The hard part of this site is that it asks for two opposite things at once. The target is a RelE/ParE family toxin from a type II toxin-antitoxin system of Thalassospira, and the surface in question is a helical face with greasy patches, a scatter of acidic residues and an arginine in among them. A binder has to cover the grease with side chains of the right size while placing charges opposite the right partners, because a buried charge without a partner is costly. The binder here is an antibody Fv, and each mutant below is compared with the best design up to that point, which I'll call the working design. Everything here, structures and effects on binding alike, is computed from models; none of it has been measured at the bench.

Target: MVIWSDHALSQLGQIHRYISETAPHYARHVSDTIADKSETLADFSARGRIVPEIGNPQIREIAVFSWRLIYQTDSGQTVIIAILHQRQSFTLPPTDND

Starting Fv, VH then VL: VH: QVQLVQSGAEVKKPGSSVKVSCKASGGNINKLALSWVRQAPGQGLEWMGWILHLLDRRNYAQKFQGRVIITADESSNTAYMELNSLKSEDTAVYYCAKDLQIGGRSRFFGRRRILDIWGQGTMVTVSS VL: DIVLTQTPLSLPVSLGDQASISCRSSQSLLDSDGDNYLHWYLQKPGQSPKLLIYKASNRESGVPDRFSGSGSGTDFTLKISRVEAEDLGVYFCSQGNPGYGITFGAGTKLELK

Modelled complex:
Amino acid sequence: MVIWSDHALSQLGQIHRYISETAPHYARHVSDTIADKSETLADFSARGRIVPEIGNPQIREIAVFSWRLIYQTDSGQTVIIAILHQRQSFTLPPTDND
Amino acid sequence: QVQLVQSGAEVKKPGSSVKVSCKASGGNINKLALSWVRQAPGQGLEWMGWILHLLDRRNYAQKFQGRVIITADESSNTAYMELNSLKSEDTAVYYCAKDLQIGGRSRFFGRRRILDIWGQGTMVTVSS
Amino acid sequence: DIVLTQTPLSLPVSLGDQASISCRSSQSLLDSDGDNYLHWYLQKPGQSPKLLIYKASNRESGVPDRFSGSGSGTDFTLKISRVEAEDLGVYFCSQGNPGYGITFGAGTKLELK
């Protein structure tokens, strides 16, 4: 099962809103693709690369368009913890702080 | 924990409209997928439509297309269901309900709707 | 549209009885992920519906273990091993699969004899 943190959900909403200002159909396409790719991590959680800023093998990312979908794996559970633009640096978000 | 509190009972004349509110607490309306479900007296449950404000998505049951408008207002943390051109058969209790799938226990957003938290219901009576 | 047919529509019981409620779907609710997307709600008198069982067999938090769900594909069953007074009300099965909207069974009223 893939779980989304509140922080990652907020970031998804911000990305959607940002793109929607000029390209609402593309915004839907991006958010749908992010969600679809996140679901694949239930079965293939090791497919993403280790987040280079962190270096922890349990914190990985996949690329979806120009976005970094950052997730944590532990004991068969996958949590989407952040979505960042490919130019942004990742820092660990506060746990359950929304 | 999320709670949904709905507006009070309403009495309406045929041909008028009603707008029922659903205020979220313990959660952000922006992060919730909400359905509206109605129940005529002594009858079963009937789904009307759905909104996910975070991604500006909504969908209506075919029966209510053209008569129902579902919206949300992030600043007041409130969702709304407006039903137009009321008839006596629209007399029912109207519920808002939260989808379990948002907030990470299920597959992707609003695609498989499981309603885990319900508002208290709003009685709307349409009488001539 | 997916039609859900519940039987019986009325189920008179004595406290302590086992109760069994059937839900049949016009289409398979078994997903390619291996899960059956059929849900059960309980509406007690004067209250809103509450989620009881999701994905055929998973109890929602706070639901007593005397409730169990089973079934696959088109045929599903809700069982109550020992009916208590707090279990009385109307039980609805439901599905919410993509492209079909949410549909509900007609309900089964669990009531005292």

Numbering simply counts along each chain as shown, so it isn't Kabat. In the starting model, VH does most of the work. In CDR2, L54 sits against the target's G13, L55 covers L12, H16 and S31, and R57 pairs with D32. K31 in CDR1 reaches S10. In CDR3, F109 lies on W4, L12 and A35, and R111 pairs with D36.

Start with a double mutant in VH CDR2: L to R at position 54 and L to N at position 55. The old L54 rests on the target's G13, while L55 covers L12, H16 and S31 and its backbone hydrogen-bonds to H16. Per the model, this pair of edits probably impairs recognition of the target, and by a large margin. Neither new side chain gets a placement worth trusting. A likely reason is that a charged and a polar group replace two greasy ones on a partly greasy surface, though the pair can't say which edit matters more. The working design stays as it was.

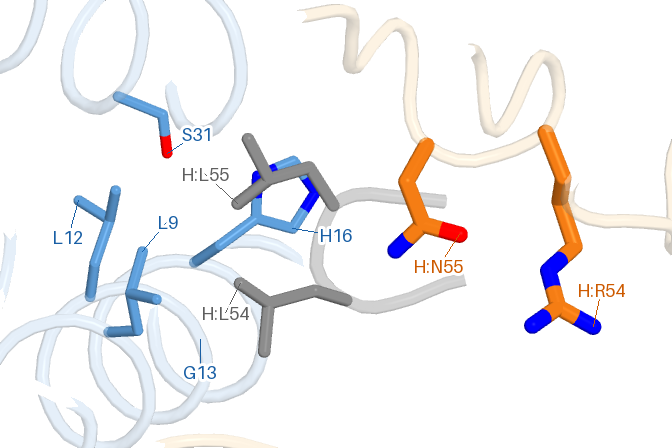
VH L54R and L55N near target residues L9, L12, G13, H16 and S31, with the old side chains in gray, the new ones in orange and the target in blue. Dashes in these pictures mark polar contacts in a single prediction; only those that persist from model to model count as bonds in the text.

Next, L to M at position 54 of VH, alone. The residue being replaced is the same L54, lying against the target's G13. The L54M mutant's predicted grip on the target is looser than before, a plain loss rather than a large one. The model gives no reliable position for the methionine, so there are no new contacts to read. Methionine is also greasy, so loss of hydrophobic character is unlikely to be the whole story; its longer, more flexible chain may simply suit the spot less well. The edit is not kept.

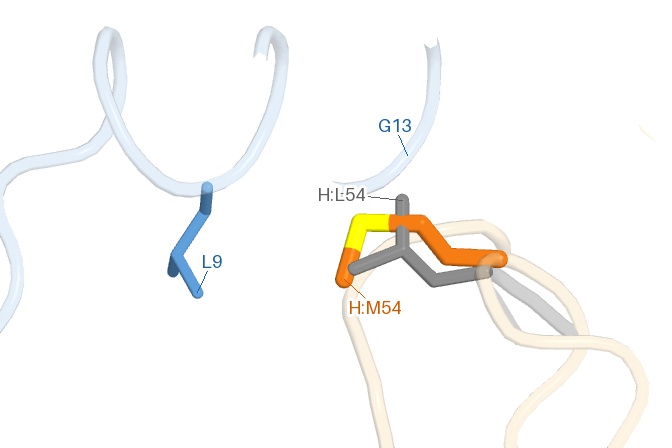
VH L54M beside target residues L9 and G13.

In CDR3 of VH, consider R to T at position 107. The arginine has no lasting contact with the target. With R107T, predicted binding comes out stronger than for the working design, by a clear step. The threonine has no lasting contact either, so the contacts don't explain the gain. R107T is carried forward into the working design.

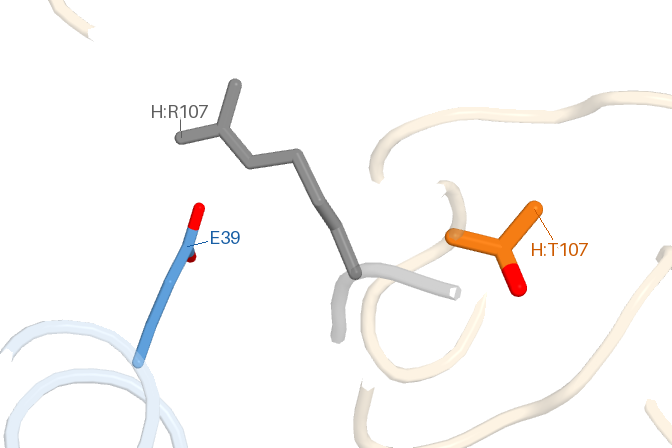
VH R107T, with target residue E39 drawn.

Back in CDR2 of VH, the edit is L to Y at position 55. L55 still covers the target's L12, H16 and S31, with its backbone hydrogen bond to H16. What L55Y does to predicted binding is weaken it, heavily. The tyrosine has no dependable pose in the model. The probable reason is size: an aromatic ring with a polar hydroxyl is a lot to fit where a compact aliphatic chain sat. The working design keeps its leucine.

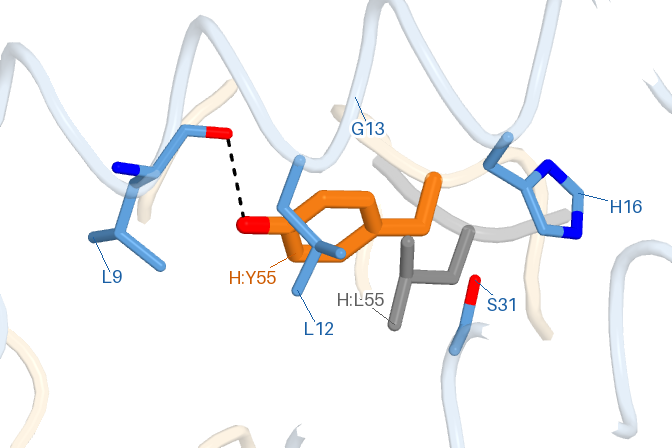
VH L55Y near target residues L9, L12, G13, H16 and S31.

In CDR1 of VH, take K to R at position 31. In the working design, K31 forms a salt bridge with the target's D6, lies against D6 and S10, and hydrogen-bonds to S10. With K31R in place, predicted binding falls, by a plain amount. The arginine isn't placed with any confidence. Since both residues are positively charged, charge alone evidently doesn't satisfy this spot; the bulkier arginine head group may be harder to accommodate. Lysine stays.

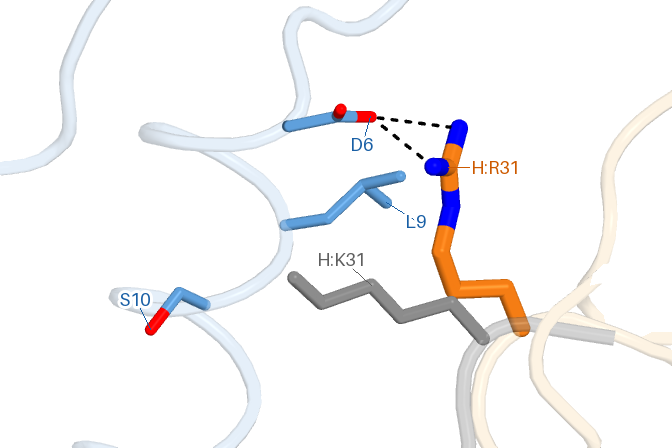
VH K31R with target residues D6, L9 and S10.

Another edit at VH position 54: L to V. Here L54 touches the target's L9 as well as G13. It is L54V whose consequences for binding are reported here: predicted binding worsens, plainly but not drastically. The valine keeps L9 and gives up G13. Nearby, R57 picks up packing on D32, while L55 loses its contact with S31. Valine is shorter than leucine, so it probably fills less of the space. The working design is unchanged.

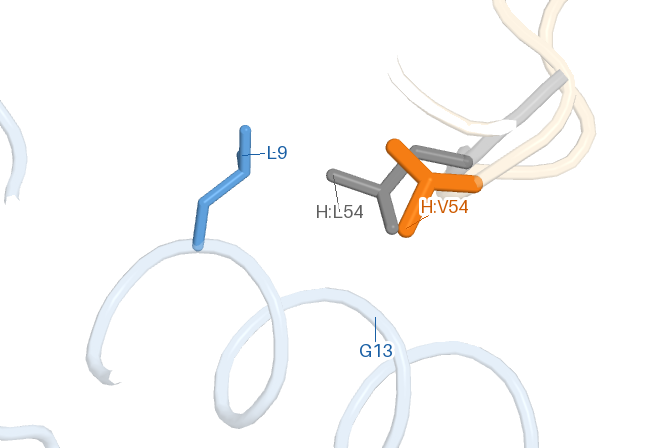
VH L54V with target residues L9 and G13.

Now a double mutant in VH that spans two loops: L to Q at position 55 in CDR2 and G to L at position 104 in CDR3. L55 has its usual contacts with the target's L12, H16 and S31, plus the backbone hydrogen bond to H16; G104 only grazes W4. Per the model, the two edits together probably impair recognition of the target, severely. Neither new residue has a trustworthy pose. Glutamine's polar end is a plausible liability against L12, but the leucine at 104 changes at the same time, so the blame can't be divided. Neither edit is kept.

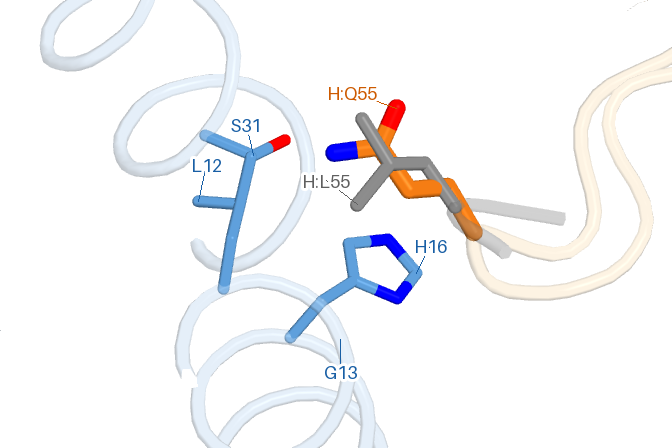
VH L55Q laid onto the earlier design's pose, with target residues L12, G13, H16 and S31.

In CDR3 of VH, S to Y at position 106. The serine has no lasting contact with the target. The S106Y mutant's predicted grip on the target is much tighter than before. The tyrosine hydrogen-bonds to D6 and lies across D6 and L9, and its backbone pairs with the backbone of W4. Its neighbor R105 also gains packing on V79. The likely reason is that tyrosine brings both an aromatic surface and a polar hydroxyl to a place that offers a leucine next to an acid. S106Y joins R107T in the working design.

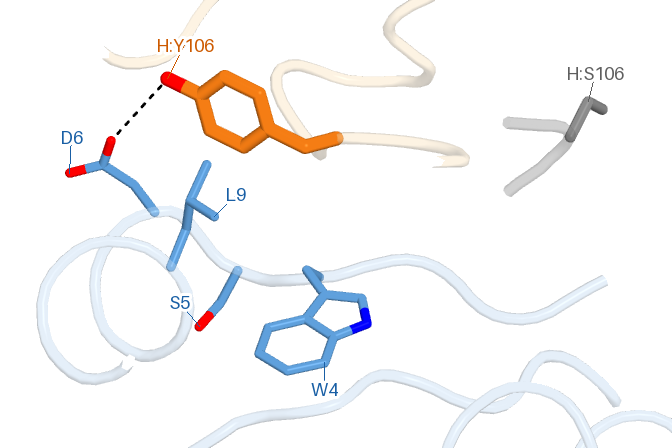
VH S106Y, with the old binder laid onto the new pose, and target residues W4, S5, D6 and L9.

Over to the light chain: D to N at position 33 in VL CDR1. D33 makes only slight contact with the target's D43. With D33N, predicted binding comes out about equal to the working design. The asparagine has the same slight contact with D43, and K31 of VH loses its packing on S10. Removing a negative charge next to an acid might be expected to help, but with so light a contact there is probably little to gain. The working design keeps D33.

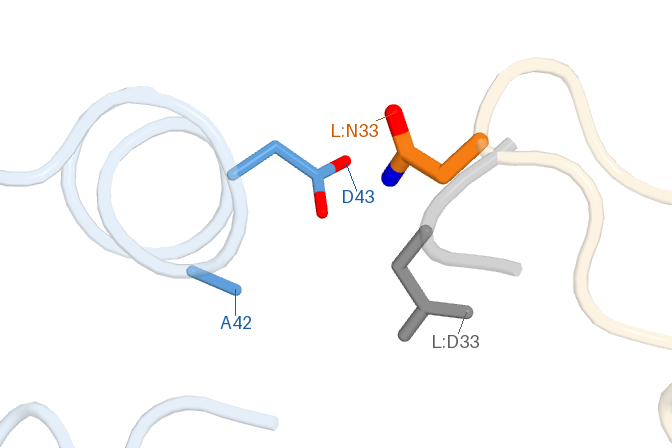
VL D33N with target residues A42 and D43.

The next mutant changes two VH loops: D to S at position 56 in CDR2 and F to D at position 108 in CDR3. D56 lightly touches the target's H16 and R28, and F108 lies against M1. What D56S plus F108D does to predicted binding is weaken it, by a wide margin. Neither replacement settles into a reliable pose. One edit removes a negative charge near R28 and the other puts a charge where a greasy ring met M1, so either could plausibly hurt; the pair doesn't separate them. Both are dropped.

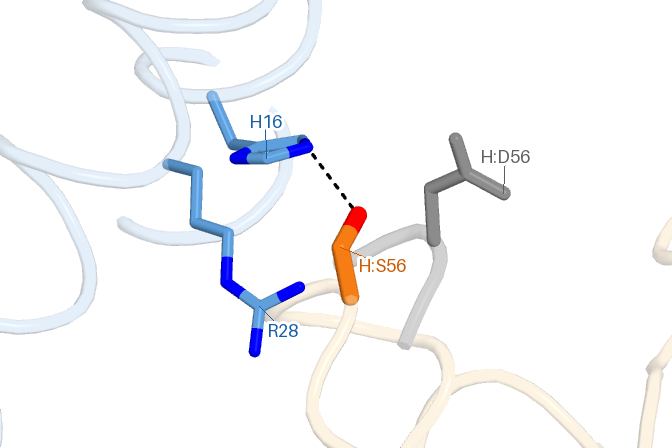
VH D56S with target residues H16 and R28.

Two neighbors in VH CDR3 change together here: F to G at position 108 and F to L at position 109. F108 lies against the target's M1, and F109 covers W4, L9 and L12. With F108G and F109L in place, predicted binding rises, by a clear step. G108 just touches V2 and E39, and L109 keeps only W4. Elsewhere T107 now packs on I3 and S32 of VL hydrogen-bonds to D43, though D31 of VL comes close to that same acid. I102 loses M1, and R111 loses a salt bridge with E39. That is a trade of contacts, which doesn't explain the gain; two smaller side chains may let the loop settle better. Both edits are carried forward, with the credit shared.

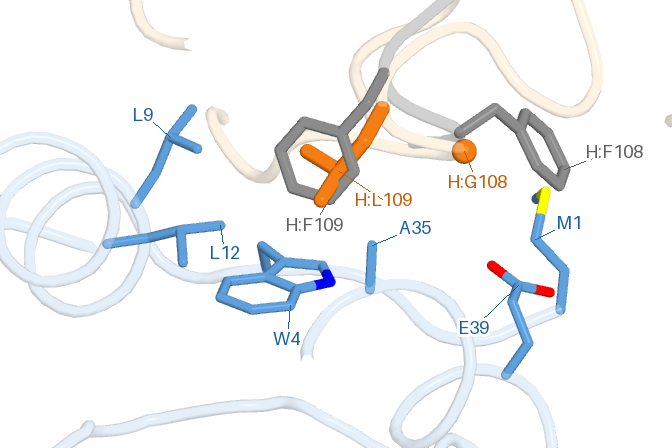
VH F108G and F109L with target residues M1, W4, L9, L12, A35 and E39.

In CDR2 of VH, R to D at position 57. R57 forms a salt bridge with the target's D32 and also packs on R28, despite the like charge. It is R57D whose consequences for binding are reported here: predicted binding worsens greatly. The aspartate has no pose to rely on. The simplest inference is that an acid can't replace the positive partner D32 had, and would be repelled by it. The working design keeps R57.

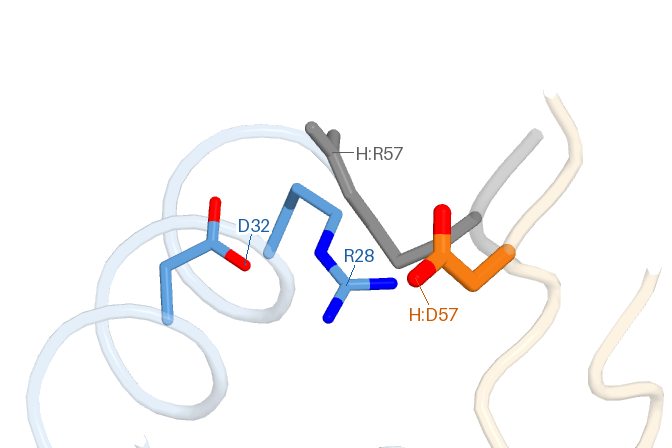
VH R57D with target residues R28 and D32.

Next door in VH, D to W at position 56. In the current model D56 forms a salt bridge with the target's R28. Per the model, D56W probably impairs recognition of the target, and strongly. The tryptophan isn't placed reliably. It is large and uncharged, so it likely forfeits the pairing with R28 and needs more room as well. D56 stays.

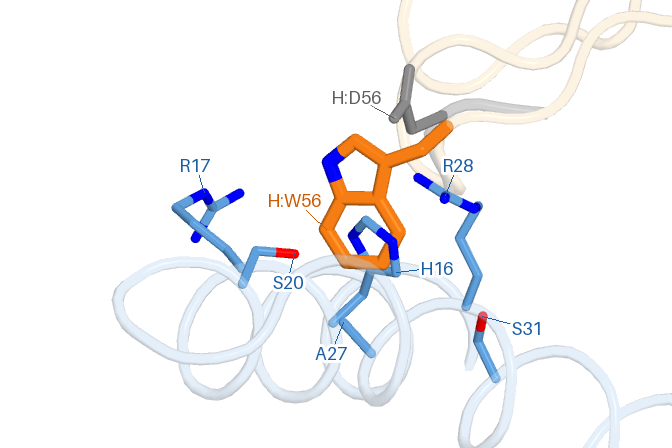
VH D56W laid onto the earlier design's pose, with target residues H16, R17, S20, A27, R28 and S31.

In CDR3 of VH, R to Q at position 105. R105 is busy: it packs on the target's I3, W4 and V79 and forms salt bridges with D74 and D98. The R105Q mutant's predicted grip on the target is no tighter or looser than before. Glutamine packs on I3 and S5 only. The contact list would suggest a loss, so it doesn't account for this result; perhaps those salt bridges add little overall. The working design keeps arginine.

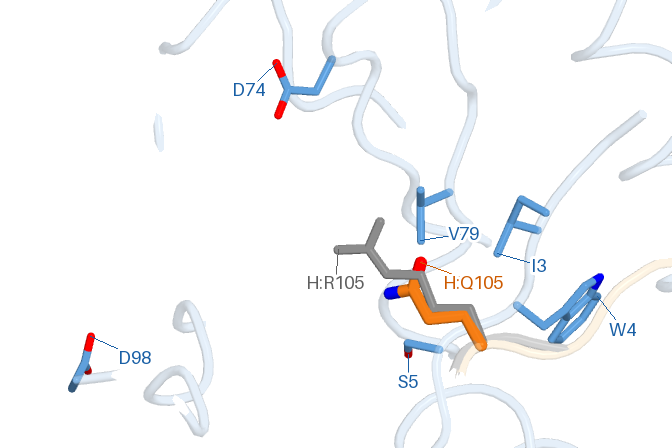
VH R105Q with target residues I3, W4, S5, D74, V79 and D98.

Further along VH CDR3, R to Y at position 111. R111 forms a salt bridge with the target's D36, and its side chain hydrogen-bonds to the backbone of D32. With R111Y, predicted binding comes out far weaker than for the working design. The tyrosine has no lasting contact with the target. The D56 salt bridge with R28 and the packing of R105 on W4 also disappear, as does the approach of VL D31 to D43. Losing a positive charge beside D36 is the likely root. The edit is rejected.

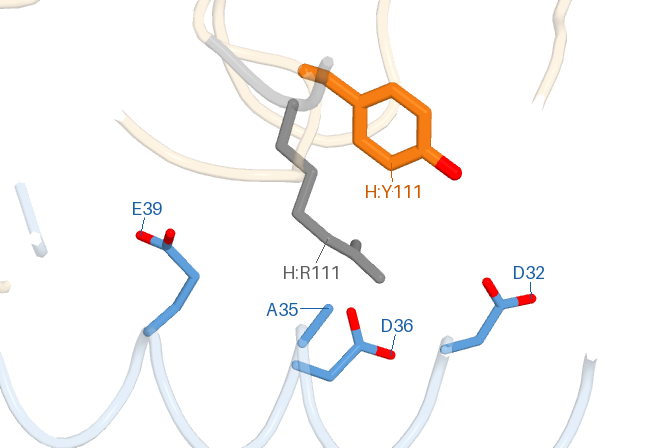
VH R111Y with target residues D32, A35, D36 and E39.

Position 105 of VH again, this time R to N. The arginine has the same contacts as above: I3, W4 and V79 by packing, D74 and D98 by salt bridge. What R105N does to predicted binding is leave it about as is. Asparagine keeps I3 and W4 but loses V79 and both salt bridges. As with glutamine, the lost contacts seem to carry little net weight in the model. The working design stands.

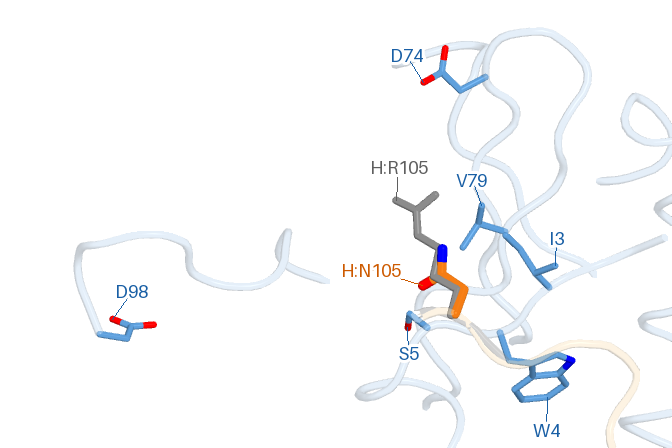
VH R105N with target residues I3, W4, S5, D74, V79 and D98.

That leaves the design with R107T, S106Y, F108G and F109L, all in VH CDR3, as the overall best. It is predicted to bind far better than the start.

Final Fv, VH then VL: VH: QVQLVQSGAEVKKPGSSVKVSCKASGGNINKLALSWVRQAPGQGLEWMGWILHLLDRRNYAQKFQGRVIITADESSNTAYMELNSLKSEDTAVYYCAKDLQIGGRYTGLGRRRILDIWGQGTMVTVSS VL: DIVLTQTPLSLPVSLGDQASISCRSSQSLLDSDGDNYLHWYLQKPGQSPKLLIYKASNRESGVPDRFSGSGSGTDFTLKISRVEAEDLGVYFCSQGNPGYGITFGAGTKLELK

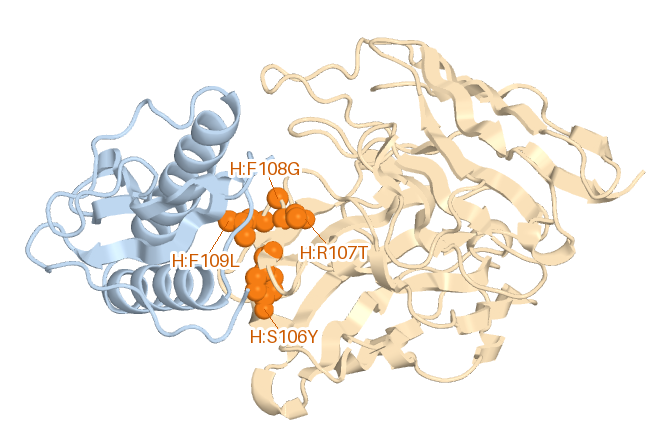
The whole final complex, with the target in pale blue, the binder in pale orange and the side chains that differ from the start as orange spheres.

So what does this target want? The predictions favor leucine at VH 54 and 55, against L9, G13, L12 and H16. At 54, methionine and valine both cost something; at 55, tyrosine alone costs a lot, and the polar replacements fail too, though only alongside other edits. They favor matched charges around them: lysine at 31 for D6, arginine at 57 for D32, arginine at 111 for D36, and aspartate at 56 for R28. Avoid reversing the charge at 57 or putting a large neutral ring at 56 or 111, and don't assume arginine can stand in for lysine at 31.

In CDR3, they favor tyrosine at 106, where it meets D6 and L9, and threonine over arginine at 107, for reasons the contacts don't show. Glycine at 108 with leucine at 109 is favored as a pair, so treat neither as proven alone. VH 105 and VL 33 look tolerant of the few polar swaps tried, which makes them reasonable places to adjust other properties. More contacts on paper don't always mean stronger predicted binding here, and only an experiment can say whether any of these designs binds.